The target was a bacterial acyl-CoA thioesterase.

Target sequence: MSENISFETTIRVRYCEVDKMGVLHHSRYLAYFEIGRTEFLRTSGFSYREFEDARLYLVIVKVSCNYKYPIRYDDVVRVITTLKRMTPAKIEHTYEIWNEDKSILHAAGESTLACVDDTGTLQRIPDFLLNLSYPSPPKSGGD

Starting nanobody, numbered sequentially along the chain: QVQLQESGGGLVQAGGSLRLSCAASGNEDRLKLMGWYRQAPGKEREFVAAIFSSGNTYYADSVKGRFTISRDNAKNTVYLQMNSLKPEDTAVYYCASFSDTYWGQGTQVTVSS

Predicted starting complex, target first:
Amino acid sequence: MSENISFETTIRVRYCEVDKMGVLHHSRYLAYFEIGRTEFLRTSGFSYREFEDARLYLVIVKVSCNYKYPIRYDDVVRVITTLKRMTPAKIEHTYEIWNEDKSILHAAGESTLACVDDTGTLQRIPDFLLNLSYPSPPKSGGD
Amino acid sequence: QVQLQESGGGLVQAGGSLRLSCAASGNEDRLKLMGWYRQAPGKEREFVAAIFSSGNTYYADSVKGRFTISRDNAKNTVYLQMNSLKPEDTAVYYCASFSDTYWGQGTQVTVSS
């Protein structure tokens, strides 16, 4: 397969996110994955909220995380979200959580989304979503 | 519980323009994402354009730059402005609401060379 499209999110670990040992709670890794894929979609010009307003609910069917090295309070991590595959039935992402200089891989994971309506019935993922473009923002356009 | 009625199709020479309209009624929650699809004889249905009630749009590559989708939320009407038409744009054009659940009856567009 050709190179997949990826997006990077930077997160500083907050005190409320760690356990008694000062280590990021295992459940927070999944929240970091969610932040990554949510912000990734925004680069296409759409949001999950807009889809939900249109009765298109993208829900987790499966998620996994392999924990390699602990993340600690006040660490800065980089969450790399990659669009692995998108079909009419499902959307698959992979995730890597790296330390700030990308020398240590802290965790890796995957998720599978399906589309349901407001009654929870499976829906086909619309064709336009299957072909979304992720344009780059202007480099120094924030000037 | 959604009704969609297309209009504005017809016969046009290559290079010409047409504007399609889709009048929608019914459950407004089902009208927040609307779009156009087309189907030429012997071919599968092809996505053309989509528009959210927010105004966000998306186009198929084959029509980008030539077609413009717009909507009037007060009238629940979606428009497709088709410029620089080509014979390969000949198809029945269908208005659809989200998830392709509700469809109009279609309007024929024929582009002659």

All structures and binding effects described here were predicted by computation, not measured.

## Trial 1: Tyr58Gln

Tyr58Gln, in the binder's CDR2, left predicted binding about the same, and the starting design remained the baseline. Glutamine kept the tyrosine's hydrogen bond to the backbone of target Asn131 but gave up packing against target Phe46 and Phe128. A new hydrogen bond from binder Ser99 to the backbone of target Ala54 may have compensated.

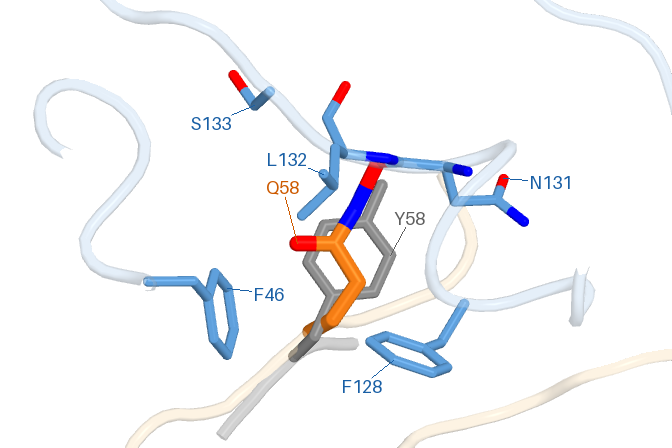
Tyr58Gln, with the old side chain gray, the new one orange, and target residues including Phe46, Phe128 and Asn131 blue. These views use one predicted model apiece and draw its polar contacts as dashes; the description keeps to bonds found in a majority of the models.

## Trial 2: Arg30Trp

Arg30Trp, in CDR1, brought a large predicted loss. The arginine had formed a salt bridge with target Asp118, despite lying near the like-charged target Arg55. The variant could not be placed reliably, so the cost of trading that charge for a bulky neutral ring was only a plausible explanation.

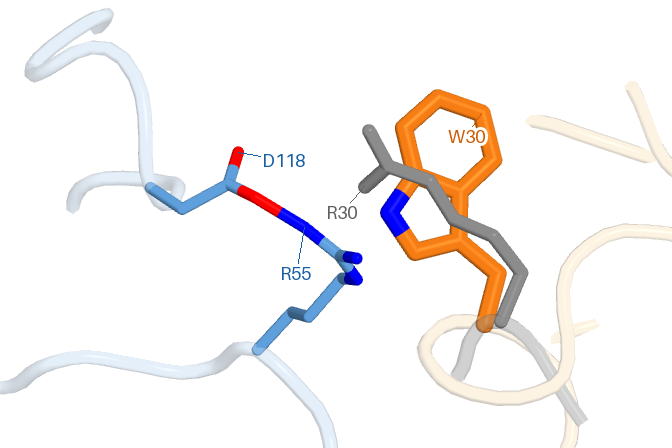
Arg30Trp, overlaid on the baseline's pose, with target Arg55 and Asp118.

## Trial 3: Phe52Leu

The CDR2 substitution Phe52Leu came out behind in the prediction. The phenylalanine had nestled among target Phe46, Glu50, Phe51 and Phe128. No dependable arrangement emerged for leucine, which may have been too small or poorly shaped for this largely aromatic patch.

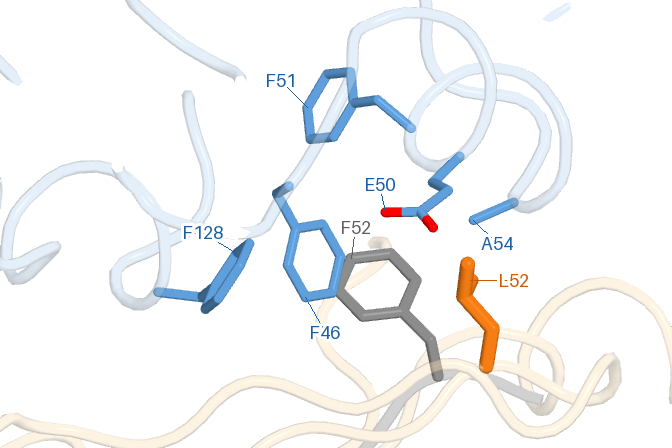
Phe52Leu with target Phe46, Glu50, Phe51 and Phe128.

## Trial 4: Ser54His

A predicted loss followed Ser54His in CDR2. Serine's small hydroxyl had hydrogen-bonded to target Glu50. The larger histidine perhaps could not reproduce that geometry, although the variant's modelled position was too uncertain to tell.

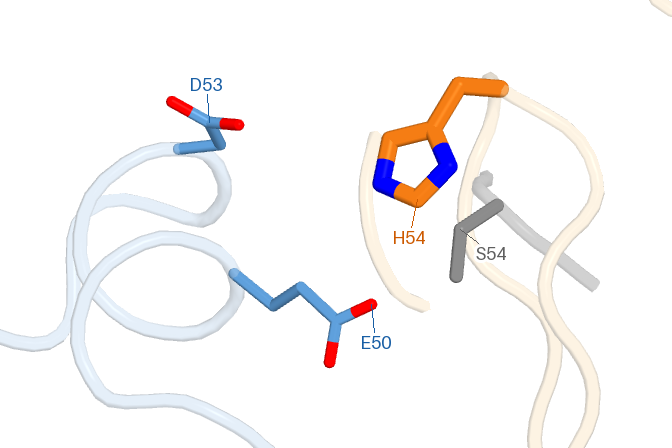
Ser54His with target Glu50 and Asp53.

## Trial 5: Tyr58Ile

Tyr58Ile gave a predicted gain and became the baseline. Isoleucine lost the hydrogen bond to the backbone of target Asn131 but still packed against target Phe46, Phe128, Asn131 and Leu132, a mostly hydrophobic surface.

Elsewhere, binder Lys64 gained a hydrogen bond to target Ser133, as did binder Ser99 to the backbone of target Ala54. Binder Arg45 also no longer sat near the like-charged target Arg124. The benefit may therefore have arisen partly beyond position 58.

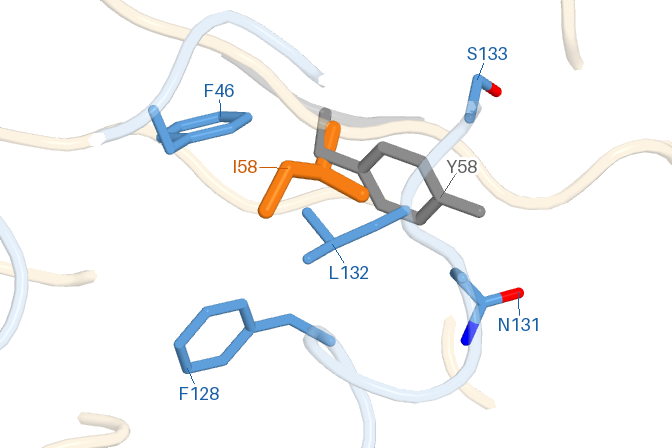
Tyr58Ile with target Phe46, Phe128, Asn131 and Leu132.

## Trial 6: Phe52Arg

With Phe52Arg, the design fell far behind the new baseline in the prediction. The ring had touched target Phe46, Glu50, Phe51, Ala54 and Phe128, whereas the variant yielded no trustworthy placement. Burying a charge among mostly nonpolar groups was probably costly, even with an acidic residue nearby.

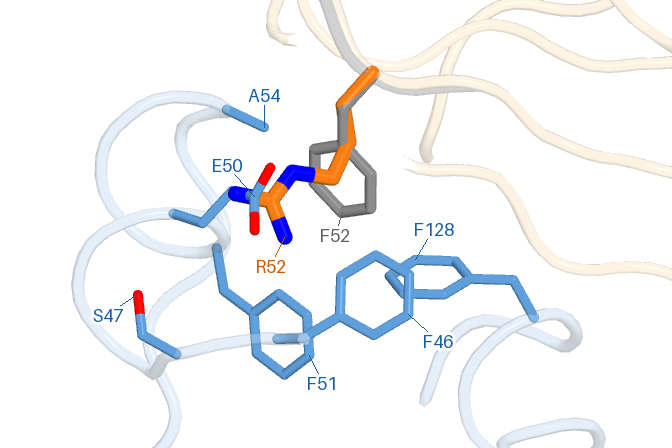
Phe52Arg, overlaid on the baseline's pose, with target Phe46, Glu50, Phe51 and Phe128.

## Trial 7: Ile58Phe

Ile58Phe produced a large predicted gain and was carried forward. Phenylalanine kept contact with target Phe46, Phe128 and Leu132 but not Asn131, so its own contacts did not explain the size of the gain.

Wider adjustments may have contributed. Relative to the baseline, binder Arg30 gained a salt bridge to target Asp118 and moved clear of target Arg55, against which binder Phe98 now packed. Less favorably, binder Lys32 approached that same arginine, and binder Ser99 lost its hydrogen bond.

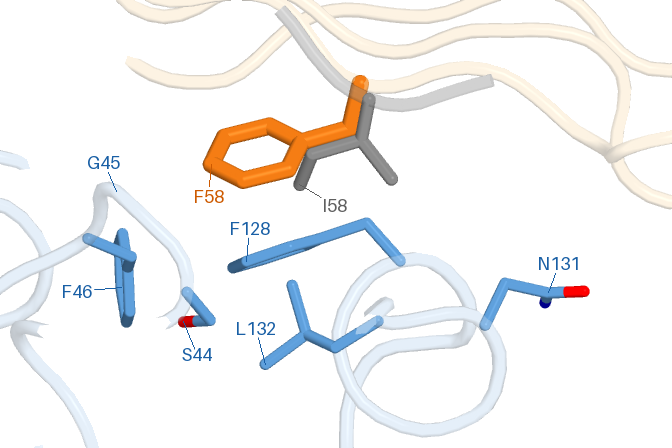
Ile58Phe with target Phe46, Phe128, Asn131 and Leu132.

## Trial 8: Ser99Arg

In CDR3, Ser99Arg caused a large predicted loss. Serine had rested against target Pro126; arginine instead reached target Leu56 and formed salt bridges with target Asp117 and Asp118. Meanwhile, binder Phe98 lost contact with target Leu56, and binder Asp100 lost its salt bridge to target Arg124. The new charge pairs apparently did not repay the disturbance to neighboring residues.

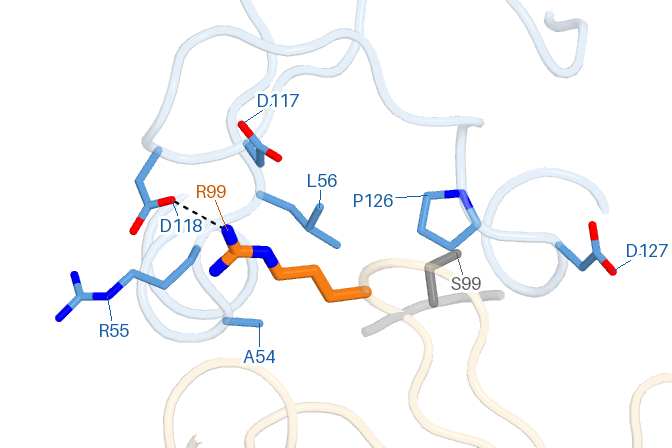
Ser99Arg with target Leu56, Asp117, Asp118 and Pro126.

## Trial 9: Phe58Met

The prediction put Phe58Met far behind the baseline. Methionine touched the same target residues as the ring had: Phe46, Phe128 and Leu132. The cause may have lain elsewhere, since binder Arg30 lost its salt bridge to target Asp118 and again approached target Arg55, while binder Phe47 lost contact with target Asp127.

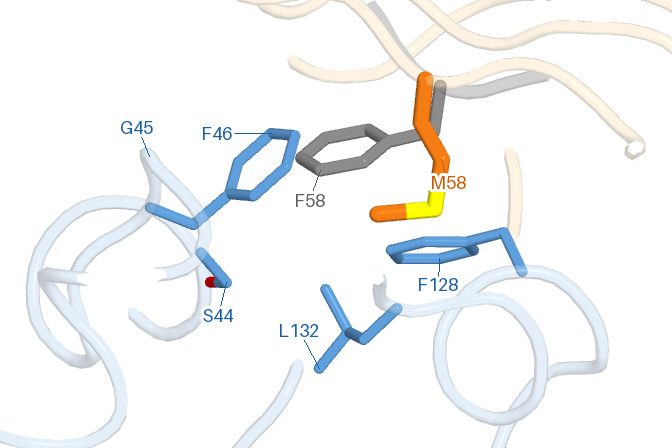
Phe58Met with target Phe46, Phe128 and Leu132.

## Trial 10: Phe98Tyr

Phe98Tyr, in CDR3, came out ahead in the prediction and became the baseline. The ring still packed against target Arg55, Leu56 and Asp117, and the residue now hydrogen-bonded to the backbone of target Arg55 and Asp118. Binder Phe58 also picked up contact with target Gly45. The added hydroxyl probably helped by supplying polar bonds without sacrificing existing packing.

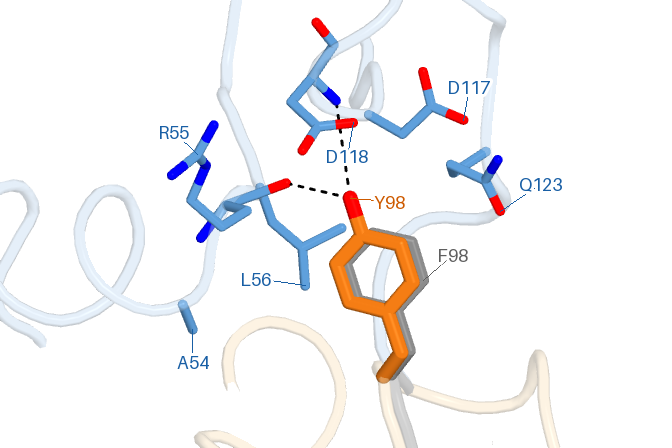
Phe98Tyr with target Arg55, Leu56, Asp117 and Asp118.

## Trial 11: Tyr98Lys

Tyr98Lys led to a predicted loss. Of the tyrosine's contacts, lysine kept only the packing against target Leu56. It formed no salt bridge with the target's nearby aspartates, and binder Arg30 lost its own to target Asp118. This site appeared to favor a ring over a complementary charge.

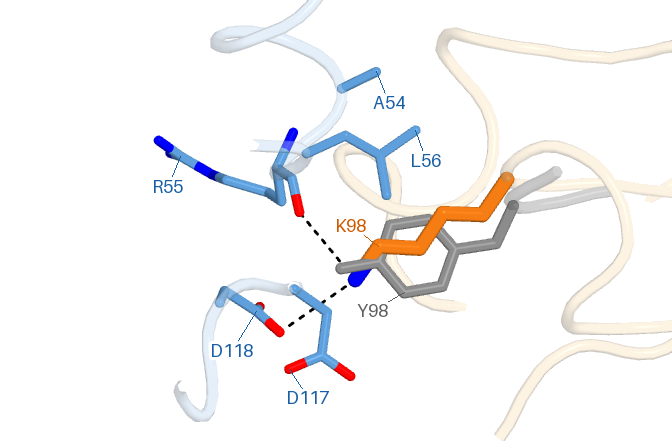
Tyr98Lys with target Arg55, Leu56, Asp117 and Asp118.

## Trial 12: Leu33Val

Leu33Val, in CDR1, finished behind in the prediction. Valine retained leucine's contact with target Phe128 and added target Ala54. Binder Ala50 and Phe52 also gained packing, although binder Phe58 lost touch with target Gly45. These contacts did not clearly explain the result.

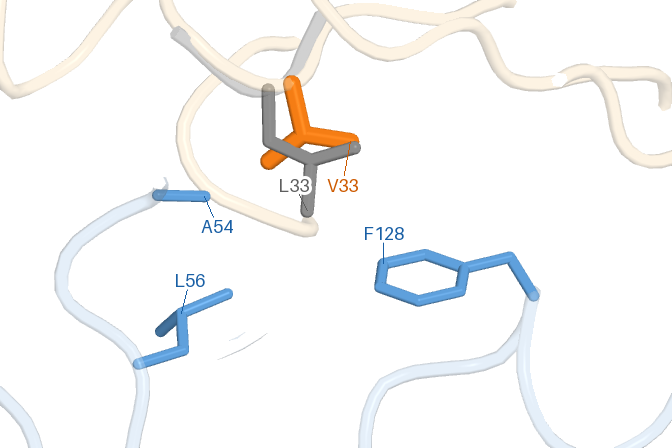
Leu33Val with target Ala54, Leu56 and Phe128.

## Trial 13: Phe58Ile

Phe58Ile came out about level in the prediction, and the baseline kept phenylalanine. Isoleucine held on to target Phe46 and Phe128, exchanging target Gly45 and Leu132 for Asn131. Binder Phe52 and Asn56 gained contact with target Phe46, while binder Asp100 lost its salt bridge.

The same two side chains had differed greatly in trial 7, before binder Tyr98 was present, suggesting that the preference depended on the rest of the interface.

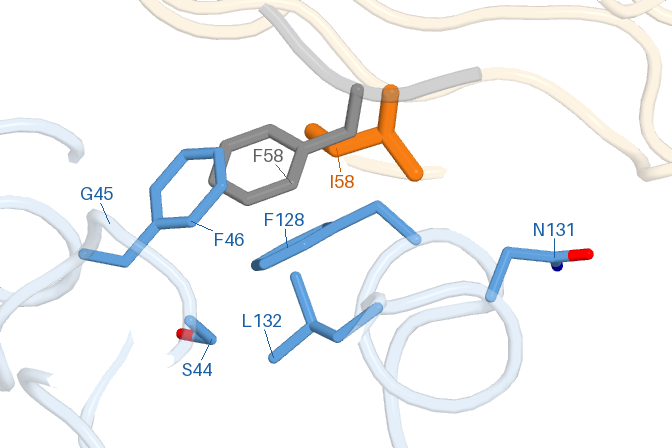
Phe58Ile with target Gly45, Phe46, Phe128, Asn131 and Leu132.

## Trial 14: Asp100Gly

Predicted binding was essentially unchanged by Asp100Gly in CDR3, which was not kept. The aspartate had paired with target Arg124 but also lay near the like-charged target Asp127; glycine made no lasting contact. Losing attraction and repulsion together may have balanced out, helped by new packing of binder Leu33 against target Pro126 and a hydrogen bond from binder Ser99 to target Gln123.

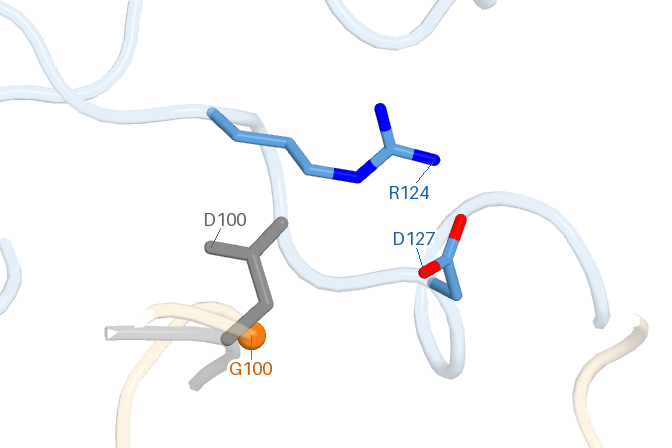
Asp100Gly with target Arg124 and Asp127.

## Trial 15: Asp29Asn

Asp29Asn, in CDR1, made no clear difference to the prediction, so the baseline stood. Asparagine preserved the packing against target Arg55 but lost the salt bridge to it, suggesting that this charge pair contributed little.

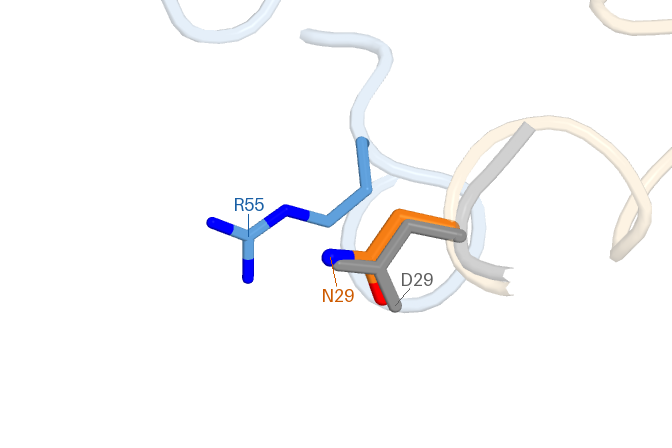
Asp29Asn with target Arg55.

## The resulting design

The best design was that of trial 10, carrying Tyr58Phe+Phe98Tyr. It showed a large predicted gain over the start, and its interface was modelled with confidence.

Final nanobody: QVQLQESGGGLVQAGGSLRLSCAASGNEDRLKLMGWYRQAPGKEREFVAAIFSSGNTFYADSVKGRFTISRDNAKNTVYLQMNSLKPEDTAVYYCASYSDTYWGQGTQVTVSS

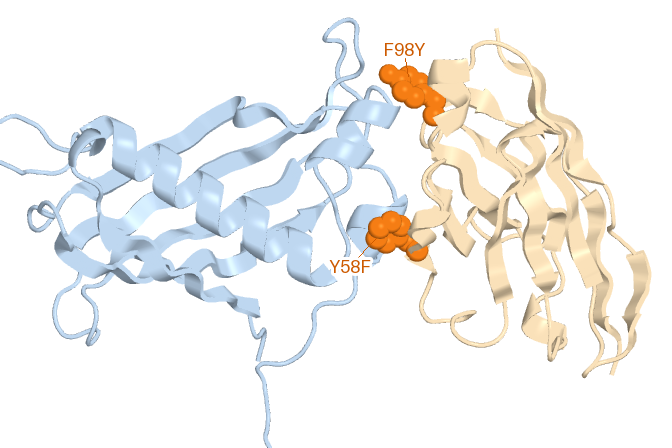
The final complex, with the target pale blue, the binder pale orange, and the Tyr58Phe+Phe98Tyr side chains as orange spheres.

The predictions favored hydrophobic packing around target Phe46 and Phe128, supplied by binder Leu33, Phe52 and Phe58. Isoleucine was comparable at position 58 once binder Tyr98 was present. Position 98 did best with a ring that could also hydrogen-bond to the target backbone. Small, polar Ser54 on the binder suited target Glu50, and binder Arg30 suited target Asp118, whereas the charges at binder positions 29 and 100 were individually dispensable.

The binder substitutions to avoid, by these predictions, were positive residues at 52, 98 or 99, bulky rings at 30 or 54, and even the seemingly mild valine at 33, leucine at 52 and methionine at 58.